# Reading a minibinder interface, side chain by side chain

Our target is a DUF4183 domain-containing protein from Paenibacillus.

Target sequence: MGRKRACTIRRVRTIEIRPKVKRYFYITPTNIELTEDGYVISPKQCMNDRGNAAESFCNFGKAGYFNLYINGVMQGGSLYKVNSRRLALTATGQTIYEGTPIILESIGFYLVKKK

Starting binder sequence: SEESESFENGVFKRIMKRGGVTVTVSLDFKNYLARVVLETDDEELQYDIPLPGMNPAALELLYEHVFEILLENGISPEDAKKAVEALRKAAEAQ

Predicted complex (target, then binder):
């Protein structure tokens, strides 16, 4: 079969995949006992990297992942759950003392269209 | 043949022909470049998708976007899924 197209119209589009990191900072206001109910933190209780209250937790889905740090110590993924509106710490029996920094890091990728 | 696959010089490639359209999806592991080419008698449309590396999270975004590109260009969901799974399998074999 002939592929002799003397005037084929050709278009090229470039779509980049770029990394993105979002961070959310929470300072515990009291001692927190991680009893059977766990503990929930909302975005508005957190400050973002720019020093503003966060409106949501950025969730990249499968194109990303989270890290959680309590007092600088990375937490295993089974110890918390995140969606755009909440960070839920699971019930471990652990006490988190007042003034402890809790840092949620959302790491992922996004598309950038170019010409 | 309506479809074929190859893996030469660090480039995985899958070619599929349907109804006068030839679709080529490829992933170059040396240059971190994914590509979708849709070709008819009169037109060729090429999407270049450079990757920052072979990070599994970046690859998941690639698979989602390749699927969307294929659907937007009239490829059946079944064929689009096969093409994406072929890319995923090739990447996982690395």
């Amino acid at each position: 079969m002939g592929r002799k197209r003397a005037c084929t119209i050709r278009r090229v589009r470039t779509i980049e995949i770029r990394p993105k990191v979002k961070r959310y900072f929470y300072i515990t206001p009291t001692n927190i006992e991680l009893t059977e109910d766990g503990y929930v933190i909302s975005p508005k209780q957190c400050m973002n990297d720019r020093g503003n209250a966060a409106e949501s937790f950025c969730n990249f889905g499968k194109a990303g992942y989270f890290n959680l740090y309590i007092n600088g110590v990375m937490q295993g993924g089974s110890l918390y759950k995140v969606n755009s509106r909440r960070l839920a710490l699971t019930a471990t029996g652990q006490t988190i003392y007042e003034g402890t920094p809790i840092i949620l890091e959302s790491i992922g990728f996004y598309l950038v269209k170019k010409k | 043949s309506e479809e074929s696959e190859s893996f030469e010089n660090g480039v995985f490639k899958r070619i599929m022909k349907r109804g006068g359209v030839t679709v080529t999806v490829s992933l170059d592991f040396k240059n971190y470049l994914a590509r979708v080419v849709l070709e008819t008698d009169d037109e060729e449309l090429q999407y270049d998708i450079p990757l920052p590396g072979m990070n599994p999270a970046a690859l998941e975004l690639l698979y989602e976007h390749v699927f969307e590109i294929l659907l937007e260009n009239g490829i059946s969901p079944e064929d689009a899924k096969k093409a994406v799974e072929a890319l995923r399998k090739a990447a996982e074999a690395q």

Nothing here has been measured: every structure and every effect on binding is a model's prediction.

## Round 1: A58L

We begin in the binder's first helix, where A58 rests against target F109. As a variant of the starting design, our first reference, A58L is predicted to be a far weaker binder. No reliable bound arrangement emerges, so we can only infer that leucine is too bulky for this spot.

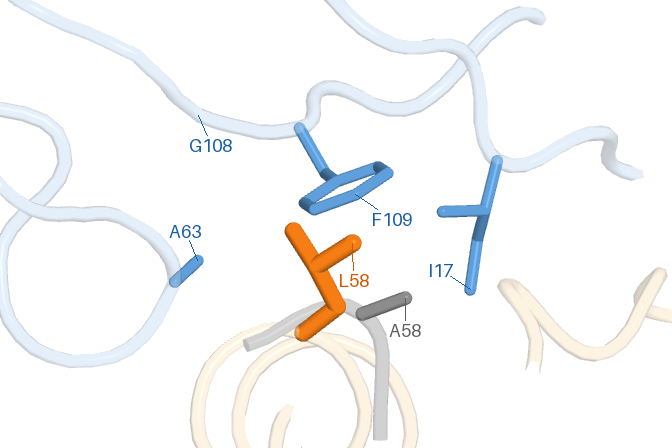
A58L, overlaid on the reference pose, with the old side chain gray, the new one orange, and target I17, A63, G108 and F109 blue. The close-ups each come from a single predicted structure, whose polar contacts are dashed; the text goes by what most predictions agree on, which may be fewer bonds.

## Round 2: E44N

Binder E44, in strand 5, makes backbone hydrogen bonds to target I9 and R11 and a salt bridge to R10. E44N yields a predicted binder equivalent to the reference. The salt bridge goes, but the backbone bonds and packing against R10 survive, suggesting that the charge is dispensable.

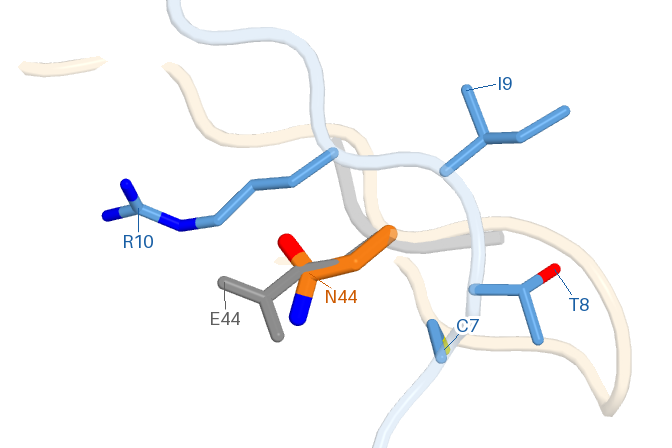
E44N beside target C7, T8, I9 and R10.

## Round 3: I69V

Back in the helix, binder I69 just grazes target I15. With I69V, the binder likely ranks alongside the reference. The shorter valine makes no lasting contact, and there was apparently little to lose.

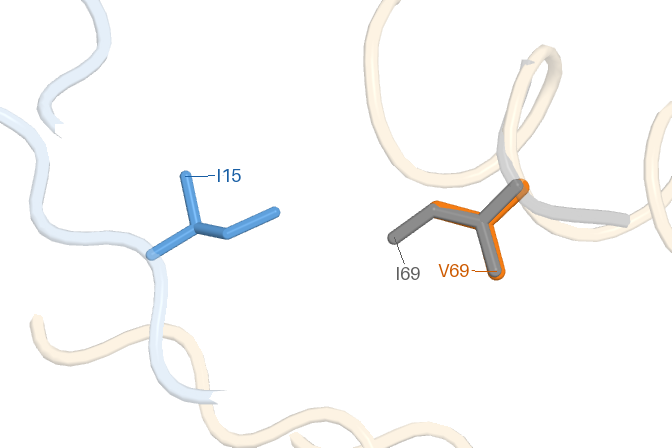
I69V near target I15.

## Round 4: E39N/E44D

Binder E39, in strand 4, has no stable partner on the target, while E44 pairs with target R10. The computed effect of E39N/E44D is binding comparable to the reference. N39 brushes target R5, and D44 moves its salt bridge there, while binder L45 and Y47 lose some contact with target R13. The preserved backbone bonds at 44 probably matter more than its choice of arginine.

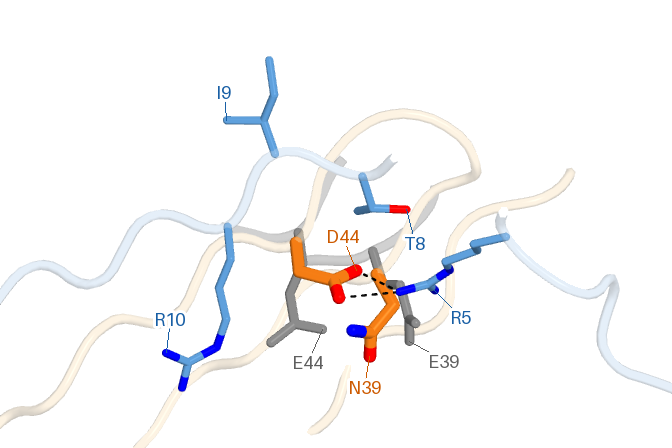
E39N/E44D with target R5, T8, I9 and R10.

## Round 5: D41Y/D42A

In the loop before strand 5, binder D41 skims target R5 and T8, and D42 bonds to the backbone of target I9. Carrying D41Y/D42A, the binder is expected to attach about as firmly. Y41 lies against R5, and A42 keeps the backbone bond, which needs no acidic side chain. Our reference is still the starting design.

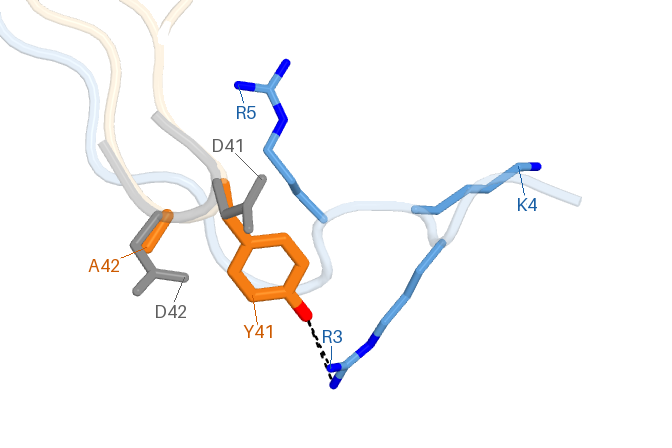
D41Y/D42A near target R3, K4 and R5.

## Round 6: P50I

Binder P50, in strand 5, sits against target T14 and E16 and bonds to the backbone of I17. When P50I is introduced, predicted binding improves, and this becomes our reference.

I50 keeps those contacts and adds a backbone hydrogen bond to target I15. Why might that be? Proline has no amide hydrogen to donate, so replacing it plausibly completes the pairing between the strands. Nearby, binder D48 gains contact with target T14, while binder L45 loses target R13.

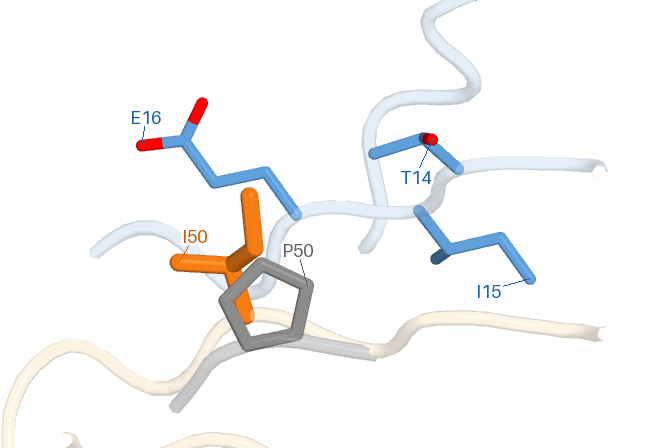
P50I alongside target T14, I15 and E16.

## Round 7: L45I/Q46E

On the same strand, binder L45 leans on target R11, and Q46 hydrogen-bonds to target R10. As a variant of the new reference, L45I/Q46E is predicted to be about equally effective. I45 scarcely reaches R11, while E46 forms a salt bridge with R10 and retains the backbone bonds to target R11 and R13. A loss and a gain may cancel, or both may be small.

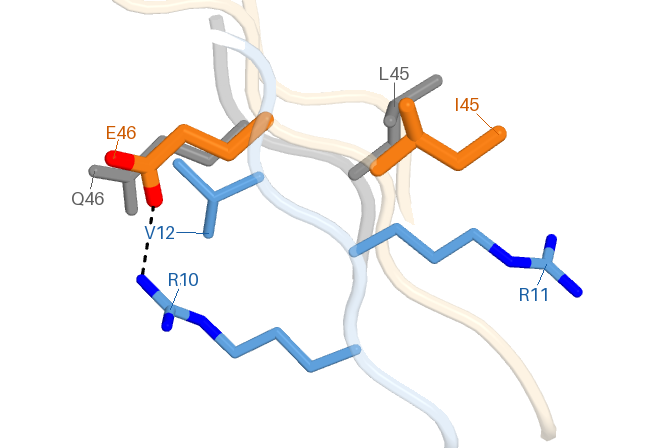
L45I/Q46E with target R10, R11 and V12.

## Round 8: P52V/I69L

Binder P52, in a loop, nestles against target I17, P19 and F109; helical I69 now has no persistent contact. P52V/I69L yields a modelled binder on a par with the reference. V52 keeps only P19, L69 grazes target I15, and binder D48 loses target T14. The contacts don't explain why this thinner packing costs so little.

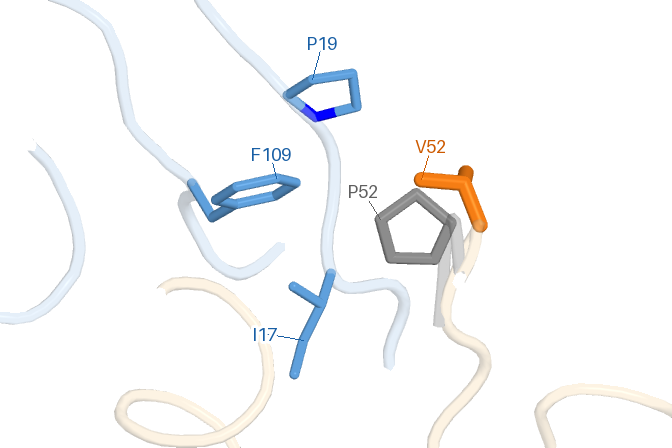
P52V beside target I17, P19 and F109.

## Round 9: N55E/L61F

Binder N55, in the loop, touches target F109, and helical L61 sits among target I17, A63, F109, Y110 and L111. With N55E/L61F, the binder is predicted to rank above the reference, so we carry both forward with P50I.

E55 reaches target Y65 as well as F109, and F61 keeps leucine's partners. Their neighbours adjust: binder L45, A57 and E60 gain packing, while I49 and L51 lose some. An aromatic ring may fill this hydrophobic patch better, but this round alone cannot divide the credit.

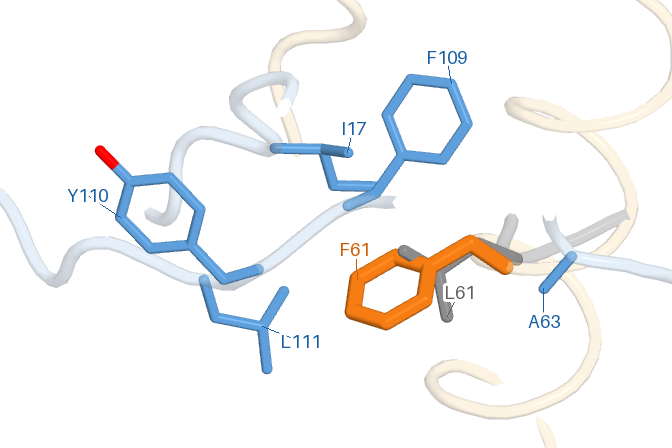
L61F among target I17, A63, F109, Y110 and L111.

## Round 10: E39A/E44R

In this reference, binder E39 and E44 both form salt bridges with target K4, and E44 also with R10. The predicted effect of E39A/E44R is engagement much like the reference. Those bridges vanish, as does binder Q46's hydrogen bond to R10, and R44 sits close to R10's like charge. Both new residues reach target C7, A39 only faintly. Again, the intact backbone pairing may be what counts.

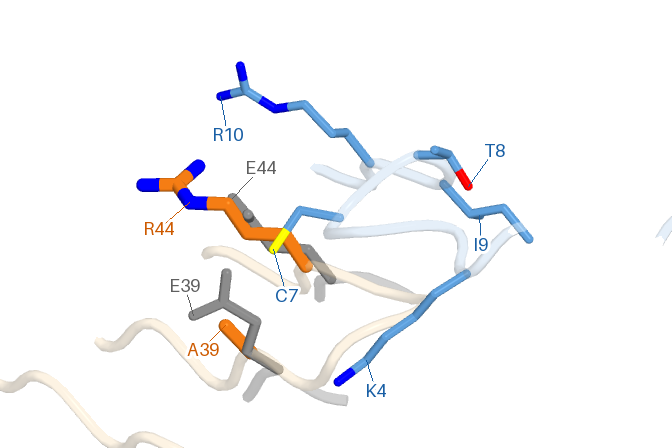
E39A/E44R with target K4, C7, T8, I9 and R10.

## Round 11: E43D/F61A

Binder E43, in strand 5, lightly touches target T8 and I9, while F61 occupies the hydrophobic patch. Carrying E43D/F61A, the binder is expected to attach less firmly. D43 still brushes I9, but A61 retains only target I17, although binder I49 regains target I15. Losing the ring is the likelier cause, though the replacements aren't separated here.

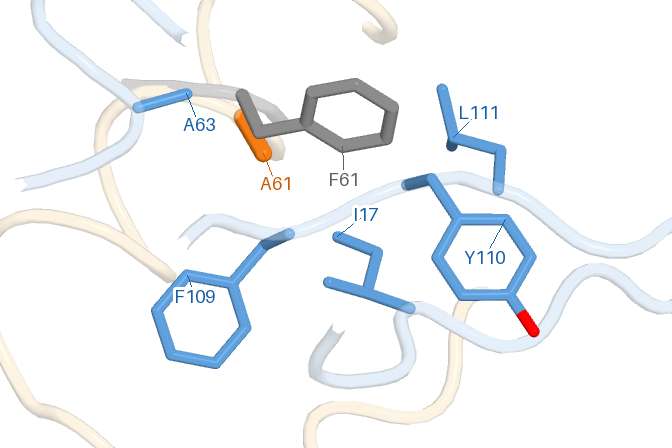
F61A facing target I17, A63, F109, Y110 and L111.

## Round 12: D42K

We return to binder loop residue D42 and its backbone bond to target I9. When D42K is introduced, predicted binding is essentially unchanged. Lysine keeps that bond, as alanine does, so the side chain's charge seems unimportant.

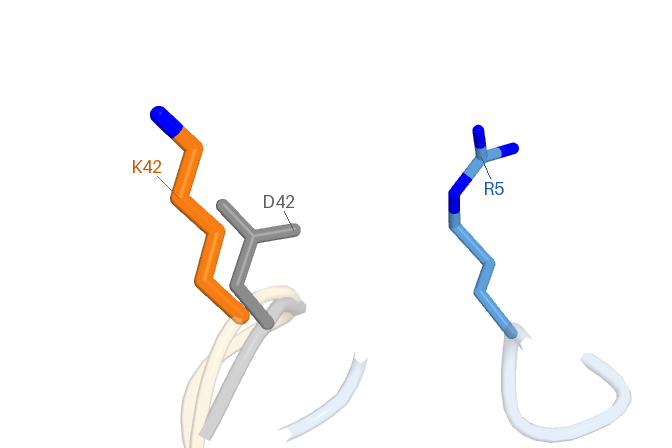
D42K near target R5.

## Round 13: E60Y

In the helix, binder E60 lies against target K62 and A63. As a variant of the reference, E60Y is computed to bind about equally well. Tyrosine touches the same residues, and its ring apparently finds nothing extra to grip.

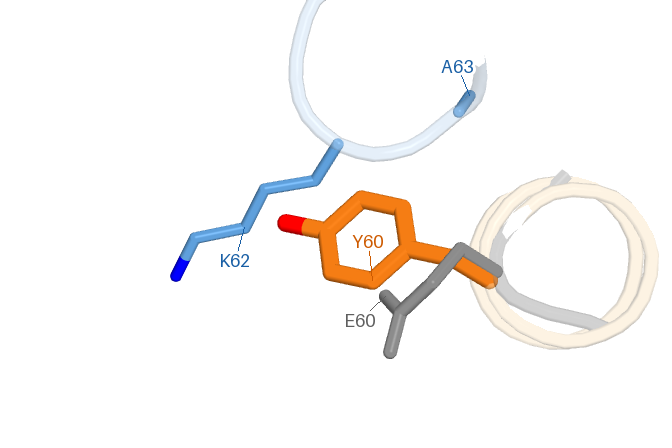
E60Y beside target K62 and A63.

## Round 14: E55L

Binder E55 rests its loop against target Y65 and F109. E55L yields a far looser predicted binder. L55 holds no lasting contact, binder A57 loses target A63 and G64, and binder E60 loses target K62, although binder P52 gains target P19. Perhaps a polar residue at 55 helps seat the loop and the adjoining helix.

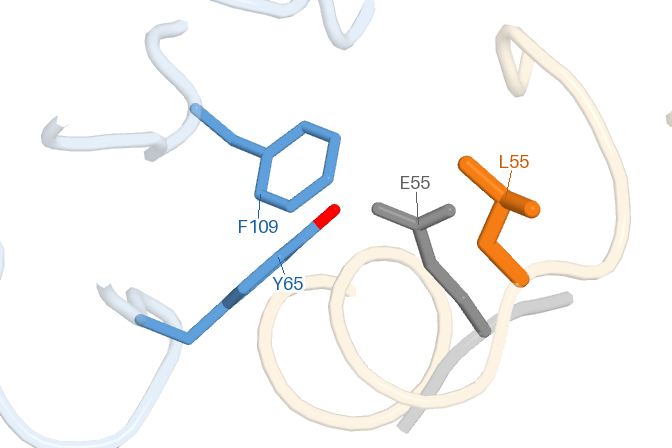
E55L with target Y65 and F109.

## Round 15: P52I/E55L

In that loop, binder P52 touches target I17 and F109, and E55 touches target Y65 and F109. With P52I/E55L, the binder likely ranks far below the reference. There is no trustworthy bound structure to inspect. Since E55L is so damaging alone, it may account for this too; P52I offers no rescue.

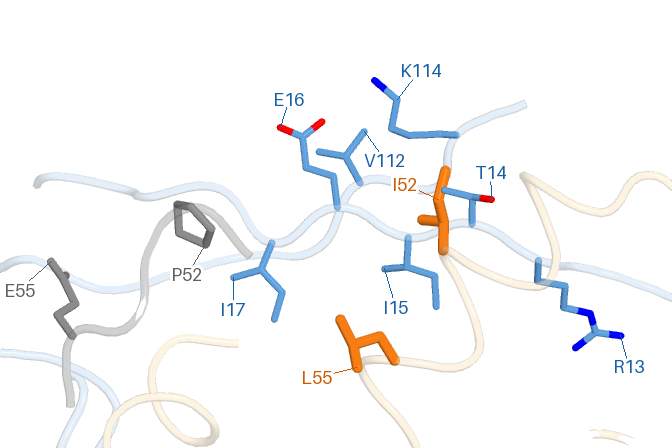
P52I/E55L, overlaid on the reference pose, with target R13 through I17, V112 and K114.

## Round 16: E44M

Consider binder E44 again, with its salt bridges to target K4 and R10. The modelled effect of E44M is binding comparable to the reference. Methionine gives up the bridges but still lies along R10 and bonds to the backbones of target I9 and R11. Every residue tried here preserves those features, which probably explains the tolerance.

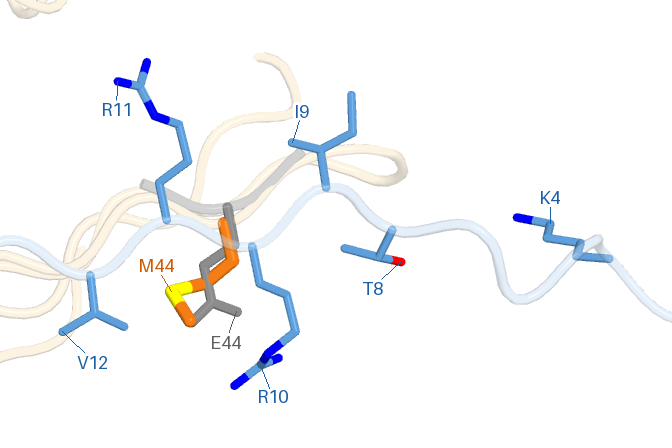
E44M with target K4 and T8 through V12.

## Round 17: F61L

Binder F61 contacts target I17, A63, F109, Y110 and L111, and F61L restores the original leucine while keeping E55. When it is introduced, predicted binding weakens, and the reference stands.

Leucine reaches the same partners. Binder I49 and L51 regain packing, while L45, E60 and L62 lose some. This isolates a benefit of phenylalanine when E55 is present, plausibly because its larger, flat ring fits the patch more fully.

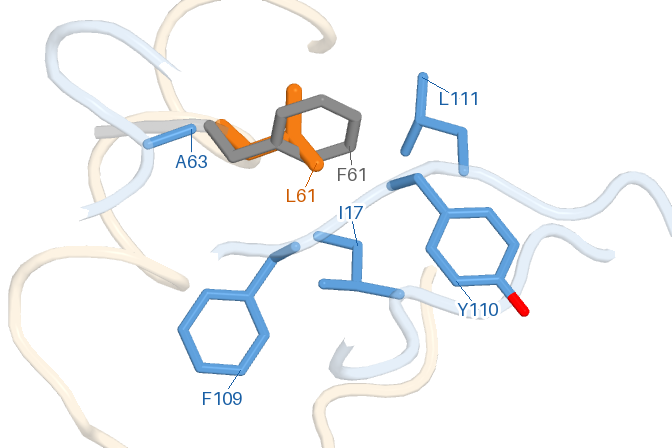
F61L among target I17, A63, F109, Y110 and L111.

## What this target wants

Our best design carries P50I/N55E/L61F and is predicted to bind far better than the start, with a confidently modelled interface.

Final binder sequence: SEESESFENGVFKRIMKRGGVTVTVSLDFKNYLARVVLETDDEELQYDIILPGMEPAALEFLYEHVFEILLENGISPEDAKKAVEALRKAAEAQ

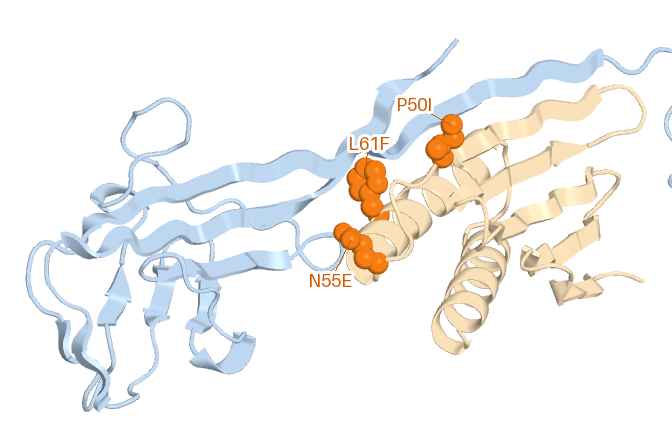
The whole final complex, with the target pale blue, the binder pale orange, and the side chains of P50I/N55E/L61F as orange spheres.

The predictions favor a binder whose residues 42 to 50 pair, backbone to backbone, with target I9 through I17. At binder position 50 they prefer isoleucine, which can donate a backbone hydrogen bond, to proline. Charge at binder positions 42 and 44 seems to matter little, despite the basic target residues nearby.

They also favor a close fit to the target's hydrophobic patch around I17, F109 and L111. On the binder, that means an aromatic phenylalanine at 61, a small alanine at 58 and a polar residue at 55, although glutamate's advantage over asparagine is never isolated. They argue against shrinking 61, and most strongly against leucine at 55 or 58.